A minibinder against a carbohydrate deacetylase

The target is a carbohydrate deacetylase from Eubacteriales, possibly a single domain of it.

Target sequence: MKKVIINADDFGLTKGVSLGILDSMEKGVVTETTAMANGLYIKEAIEEAKVRGIKNIGVHLTLTWGKPILPKEEIKSIVSEEGNFHRRIDLVENINYEEVKKEFKAQIEKIISMGIVPTHLDGHHHAFAFTNEGLDVVFELAKEYNLPVRCPFIENLNYFKDNNIKTTDDMCIDFYNEGVSEDYLIKVLENAKDGEVLEIMCHPAYVDEDLINATSYNKHRAEEFRVLTSEKIKTYINENNIELIGFNEI

The starting design is a helical minibinder of 87 residues: MLSEEELKRIKDAVKEFEDFLKFVFNHRIFLEFFKELKGFDSEEAEKRANRFVNWFIYDYYPDFDKDEIKELRKLMKKAFKKFLKKR

Backbone model:
């Protein structure tokens, strides 16, 4: 039996992203999503998830898009003078551990305050993993909240395990951009190993103007939605001994 | 065929990738990543390096067209190999 988590990033970013993710979970093969506490539509997205009874929601920890949860005066090392996150983590010169910890904890607590019991932690643009400070904070918070963490690069799986961080056995980040196709997704599923847990990262969405304005990865999300809700993919999963699971089952 | 403008954009992107590699190499999780990568034979190591390059291109340059991405991938793979040799 192959066990697969199909995890949709950016829940709450825009209305189109959020509704596309929820429809992909109800009508498609998506099994988890991960919520941006600072997303444009996060409040409405979580209310809609509750109405639909969708509970498999993690926290998509963010340092590289939009505005922080905390006032900039508390977190100067991770924001611009204008109070926005930097677009790329390599632009942050003197990242401060305590400031990252306060902000990430505020992001987690905001999602919890909306009535969600988070299933896992991951990071927007994988940004936490590119600094020692971000990594240490996320590992500490994962232990504090007793949550698994997405390991974005499989070369780091032993590092996560050696630090007692629960994660999956394998990870696909290549179902993205030009890699979005039914044939490629079937190839990824075919190559999954029995008795192991594979996470597949995805970004299904209905493409709205807010999404076009929010990120350069926009139009391909419609194709992700089509593939993840296609009869071909649903049939393949049903016929090939694949168990779709969430992070609560690892 | 890539224009002179497209080739300049690609050259600038490759330099940005080289700078990013220098940035992440100062962080212990990527020191472990590079150690794991070097532990595989050359064919498997190349596959894994290519996966990392694809991630960087798609995350940072999702608006480049297919011909530009093909050239970016080729040049960034070469830069990554060179970077690993210098380790």

The site spans target helices and loops, with aromatic residues (F130, F153, Y159, Y176), acidic ones (D90, D136, E155, D174, E178) and the basic pair R87 and R88. All structures and binding outcomes here are predictions from a modeled interface, not measurements. Each variant is built on and compared with the incumbent, the best design so far. Residues belong to the binder unless marked as the target's.

1. Problem: How does the starting design fare with V24S in helix 1 and W55Y and D59S in helix 3? Solution: The variant comes out far behind in the prediction, with no reliable pose. V24 only grazes target F130, but W55 rests against target H126, F130, F153 and I173, and D59 makes a backbone hydrogen bond to target R87. All three side chains shrink together, so the cause cannot be singled out.

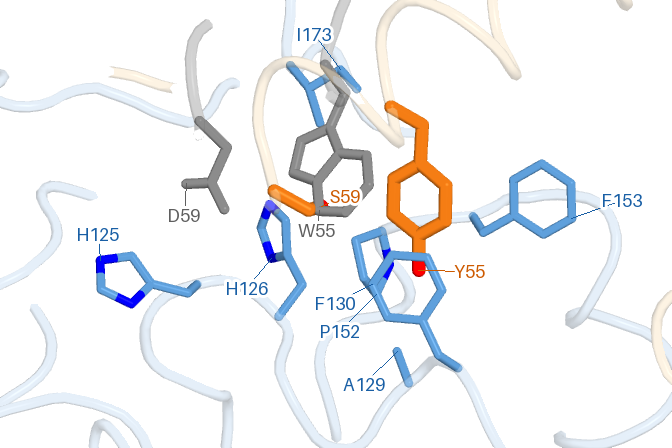
W55Y and D59S near target H126, F130 and F153, with old side chains gray, new ones orange and target residues blue. Only one of the repeated predictions is pictured each time, with dashes for its possible hydrogen bonds; the text follows the consensus of the predictions, so the two can differ.

2. Problem: What follows from H27Q in the first loop, Y58E in helix 3 and R73E in helix 4? Solution: The prediction puts this variant far behind, and its placement is uncertain. In the incumbent, H27 lies against target F130, T131 and N132, while R73 has no lasting partner. Y58 contacts target Y176 and N177 and hydrogen-bonds to target E178, which might repel a glutamate.

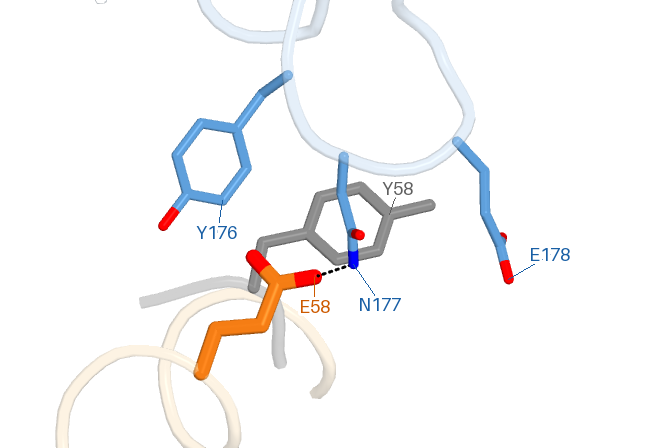
Y58E beside target Y176, N177 and E178.

3. Problem: Where do F30Y in helix 2, R48K in helix 3 and R73Y leave the design? Solution: Far behind in the prediction, without a dependable pose. F30 sits against target F130 and F153, where an added hydroxyl may be hard to accommodate. R48 forms a salt bridge with target E155 that lysine, despite its charge, might not reproduce.

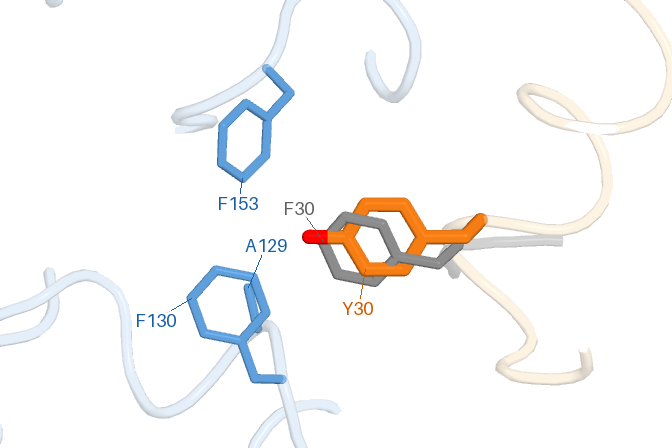
F30Y with target A129, F130 and F153.

4. Problem: How do I29M in helix 2 and W55Y and Y58I in helix 3 compare? Solution: They come out ahead in the prediction and are carried forward. M29 keeps isoleucine's contacts with target A129, L135, N156 and Y159 and also reaches target F160, plausibly through its longer, flexible chain. Y55 gives up target H126 and F130 but hydrogen-bonds to the target backbone at P152 and I154. I58 trades the bond to target E178 for packing on target I173 and a backbone bond to target Y176. Credit cannot be divided, but W55Y, also in variant 1, is evidently tolerable in this company.

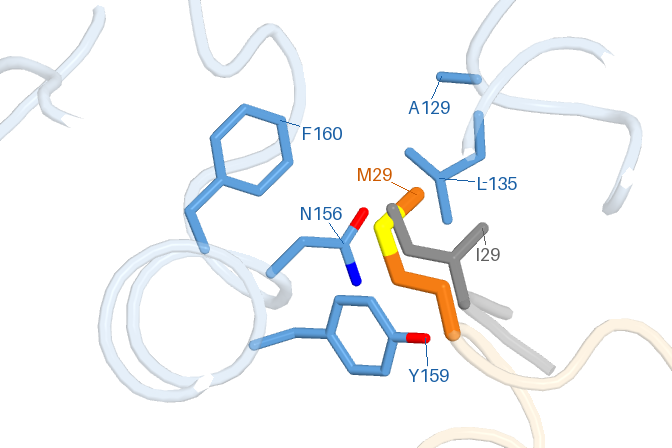
I29M among target A129, L135, N156, Y159 and F160.

5. Problem: What happens with V24F, R48K and, in the loop after helix 3, P62L? Solution: This set falls behind in the prediction. F24 touches target F130 just as valine does, while K48 loses the salt bridge to target E155. L62 retains target Y176 but drops proline's contacts with target S216 and Y217 and its backbone bond to target N177. Either loss could explain the decline.

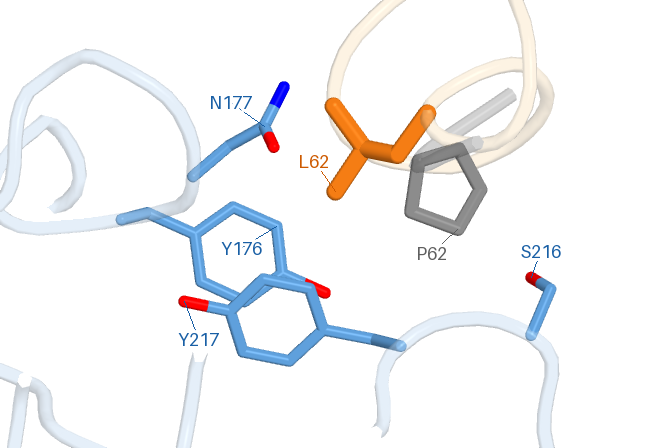
P62L near target Y176, N177, S216 and Y217.

6. Problem: What is the effect of K66R and I69M, both in helix 4? Solution: The variant comes out about level in the prediction, so the incumbent stays. R66 loses lysine's contact with target E178, and M69 only brushes target N177 and E178, much as isoleucine brushes the latter. These positions seem peripheral.

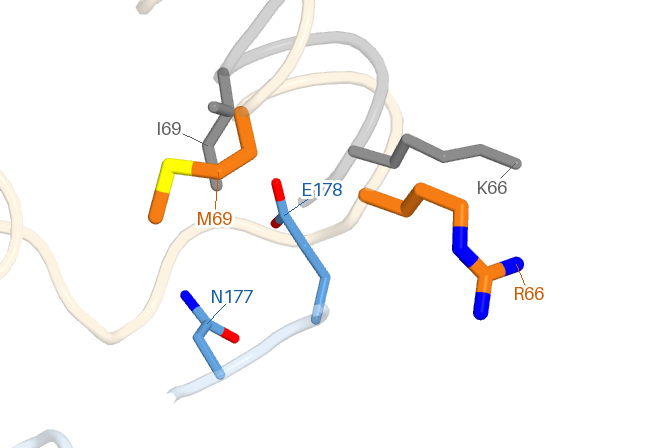
K66R and I69M by target N177 and E178.

7. Problem: How does the incumbent take R48K with the loop changes H27F and F64Y? Solution: The result lands far behind in the prediction, with no trustworthy pose. H27 hydrogen-bonds to target N132 and to the target backbone at A129 and T131, which a phenylalanine ring cannot do. F64 scarcely meets target N177. Lost polar bonds are a plausible cause, though R48K again clouds the attribution.

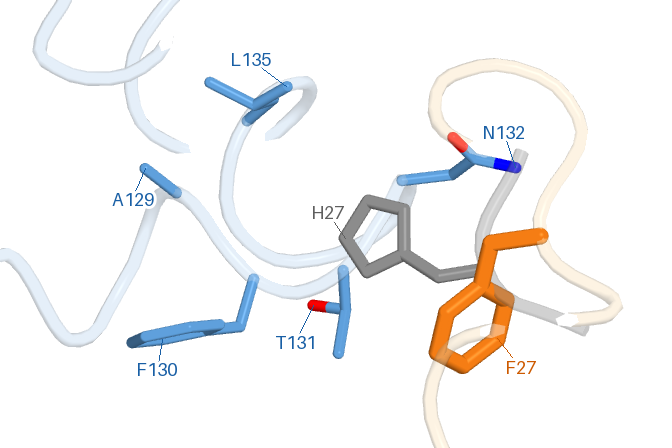
H27F beside target A129, F130, T131 and N132.

8. Problem: What comes of M29S together with R48E? Solution: In the prediction, the pair trails far behind. S29 merely grazes target N132, leaving methionine's largely hydrophobic niche around target L135, Y159 and F160. E48 hydrogen-bonds to the backbone of target I154 but brings a negative charge close to target E155. R51 gains a salt bridge to target D170, apparently too little compensation.

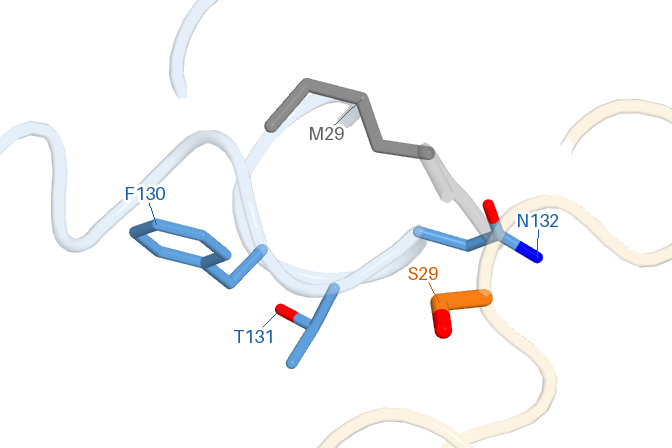
M29S near target F130, T131 and N132, with the old binder laid onto the new pose.

9. Problem: How do E16Q in helix 1, R28V in helix 2 and the loop change D63E perform? Solution: They finish far behind in the prediction, and no pose is convincing. The incumbent has salt bridges from E16 to target R88 and from R28 to target D136, and neither glutamine nor valine can replace them. D63 rests on target S216. Losing both charge pairs may be the main cost.

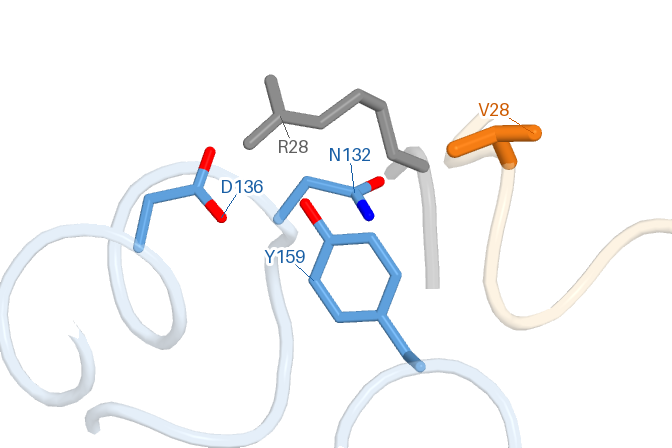
R28V with target N132, D136 and Y159.

10. Problem: Where does a variant with H27N and M29L stand? Solution: It moves ahead in the prediction and becomes the incumbent. N27 hydrogen-bonds to the target backbone at A129 and F130, without histidine's packing or its bonds to target T131 and N132. L29 keeps methionine's partners except target F160. The contacts do not explain the gain, although leucine generally suits a helix and asparagine a turn.

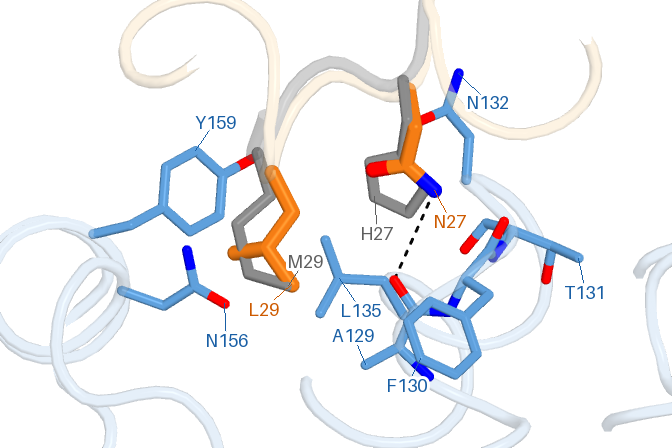
H27N and M29L near target A129, F130, L135, N156 and Y159.

11. Problem: What do R48G and F52Y in helix 3 do alongside D63N? Solution: The variant ends up behind in the prediction. G48 cannot form the salt bridge to target E155 and may loosen the helix, while N63 loses touch with target S216. Y52 adds target F130 to its contact with target F153, but F30 loses both rings, suggesting that the binder's aromatics compete for space.

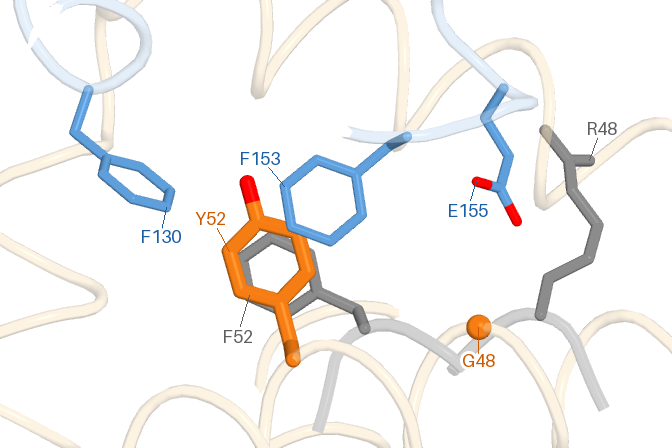
F52Y and R48G with target F130, F153 and E155.

12. Problem: How does the design respond to L29K and F33D in helix 2, plus Y55A? Solution: The prediction leaves it far behind. K29 gains a salt bridge to target D136 but keeps only target Y159 from leucine's niche. D33 hydrogen-bonds to target N156, loses target F153 and sits against the acidic target E155. Of tyrosine's broad contacts, A55 retains only target F153. New polar bonds seem a poor exchange for so much packing.

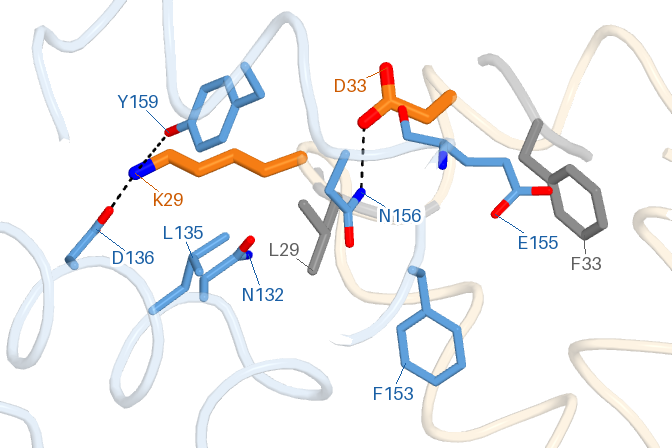
L29K and F33D near target L135, D136, F153, E155 and Y159.

13. Problem: What results from F23N in helix 1, F30H and R48N? Solution: The variant comes out far behind in the prediction, and its pose shifts. F23 covers target I89, D90, F130 and T131, whereas N23 meets only target D90, with a hydrogen bond. H30 bonds to the backbone of target A129 but loses target F130, and N48 has no salt bridge to target E155. Poorer nonpolar cover of target F130 probably contributes.

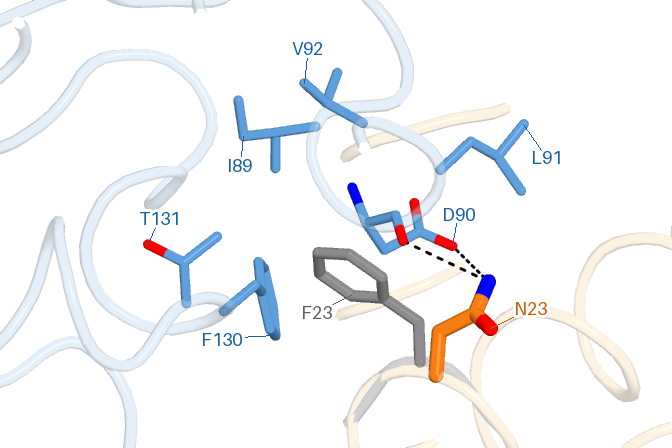
F23N beside target I89, D90, F130 and T131.

14. Problem: How do F30M, I58N and P62A fare together? Solution: They pull ahead in the prediction, and all are kept. M30 holds target F130 but releases target F153, so a ring appears dispensable here. N58 loses target I173, keeps the backbone bond to target Y176 and adds a hydrogen bond to target N177. A62 keeps target S216 and Y217 and leaves target Y176, and its backbone bond moves from target N177 to H220. The new polar bonds may help, but no change is tested alone.

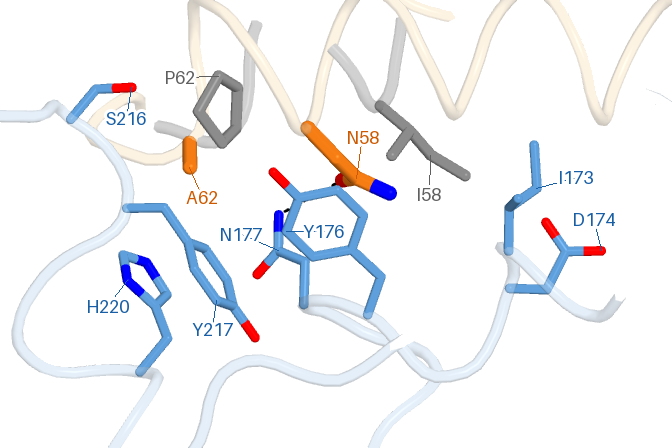
P62A and I58N near target Y176, N177, S216, Y217 and H220.

15. Problem: What happens with F20N in helix 1, N27T, and L37R in helix 2? Solution: This combination drops far behind in the prediction, with no credible pose. F20 lies against target D90 and F130, and asparagine offers much less nonpolar surface. Branched threonine may miss N27's bonds to target N132 and the backbone of target T131. L37 hardly touches target E155.

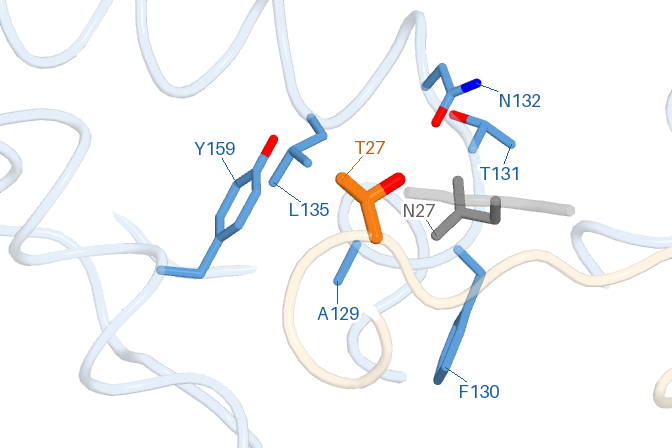
N27T near target F130, T131 and N132, with the variant laid onto the earlier design's pose.

16. Problem: What do D19S in helix 1 and N58D bring? Solution: The pair comes out behind in the prediction. S19 gains a hydrogen bond to target D90, which aspartate only skims. D58 keeps asparagine's hydrogen bonds but loses its packing on target N177, and A62 loses its bond to target H220. A negative charge may be unwelcome in a target loop carrying D174 and E178.

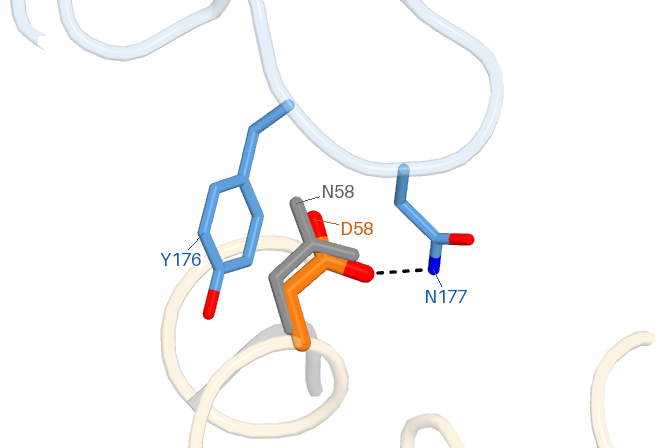
N58D with target Y176 and N177.

17. Problem: How do F20R, R28Y and D59S compare with the incumbent? Solution: They are far behind in the prediction, and the pose is unresolved. R20 puts a charge where phenylalanine meets target F130, and Y28 cannot replace the salt bridge to target D136. D59 contacts target H125 and hydrogen-bonds to target Y176, which serine may be too short to reach. Any of these could be responsible.

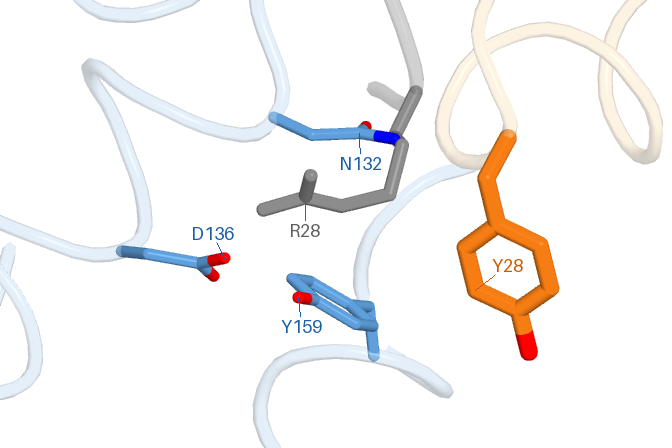
R28Y beside target N132, D136 and Y159.

The best design overall is variant 14, which carries H27N, I29L, F30M, W55Y, Y58N and P62A. It comes out far ahead of the start in the prediction, with a confidently modeled interface.

Final sequence: MLSEEELKRIKDAVKEFEDFLKFVFNNRLMLEFFKELKGFDSEEAEKRANRFVNYFINDYYADFDKDEIKELRKLMKKAFKKFLKKR

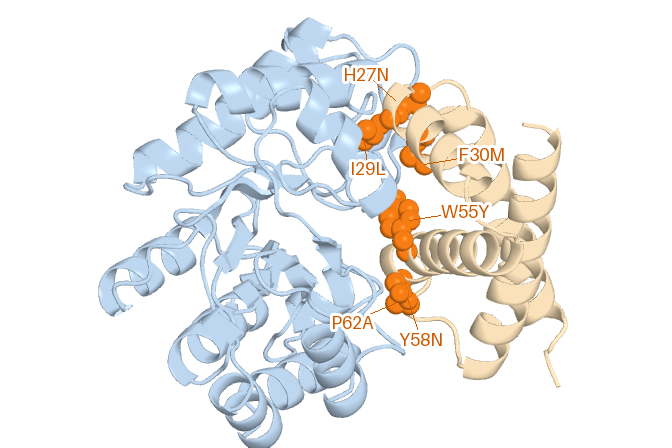
The whole final complex, with the target pale blue, the binder pale orange and side chains that differ from the start as orange spheres.

What does this target want from a binder? Because changes come in groups, each preference is an inference. The predictions favor a nonpolar center: F20, V24, M30, F33, F52 and Y55 cover target F130 and F153, with F23 alongside on target I89 and T131. Position 29 suits a sizeable aliphatic side chain, such as leucine, against target L135 and Y159.

Around that center, the predictions favor asparagine at 27 for target T131 and N132, neutral asparagine at 58 for target Y176 and N177, and alanine at 62 by target S216 and H220. They also favor keeping the charge pairs: E16 with target R87 and R88, R28 with target D136, and R48 with target E155. R51, never varied, pairs with target D174.

The predictions disfavor variants that put polar or charged side chains at 20, 23, 29 or 33, strip position 55 to alanine, or place acids at 48 or 58. Every variant that replaces R48, even with lysine, comes out behind.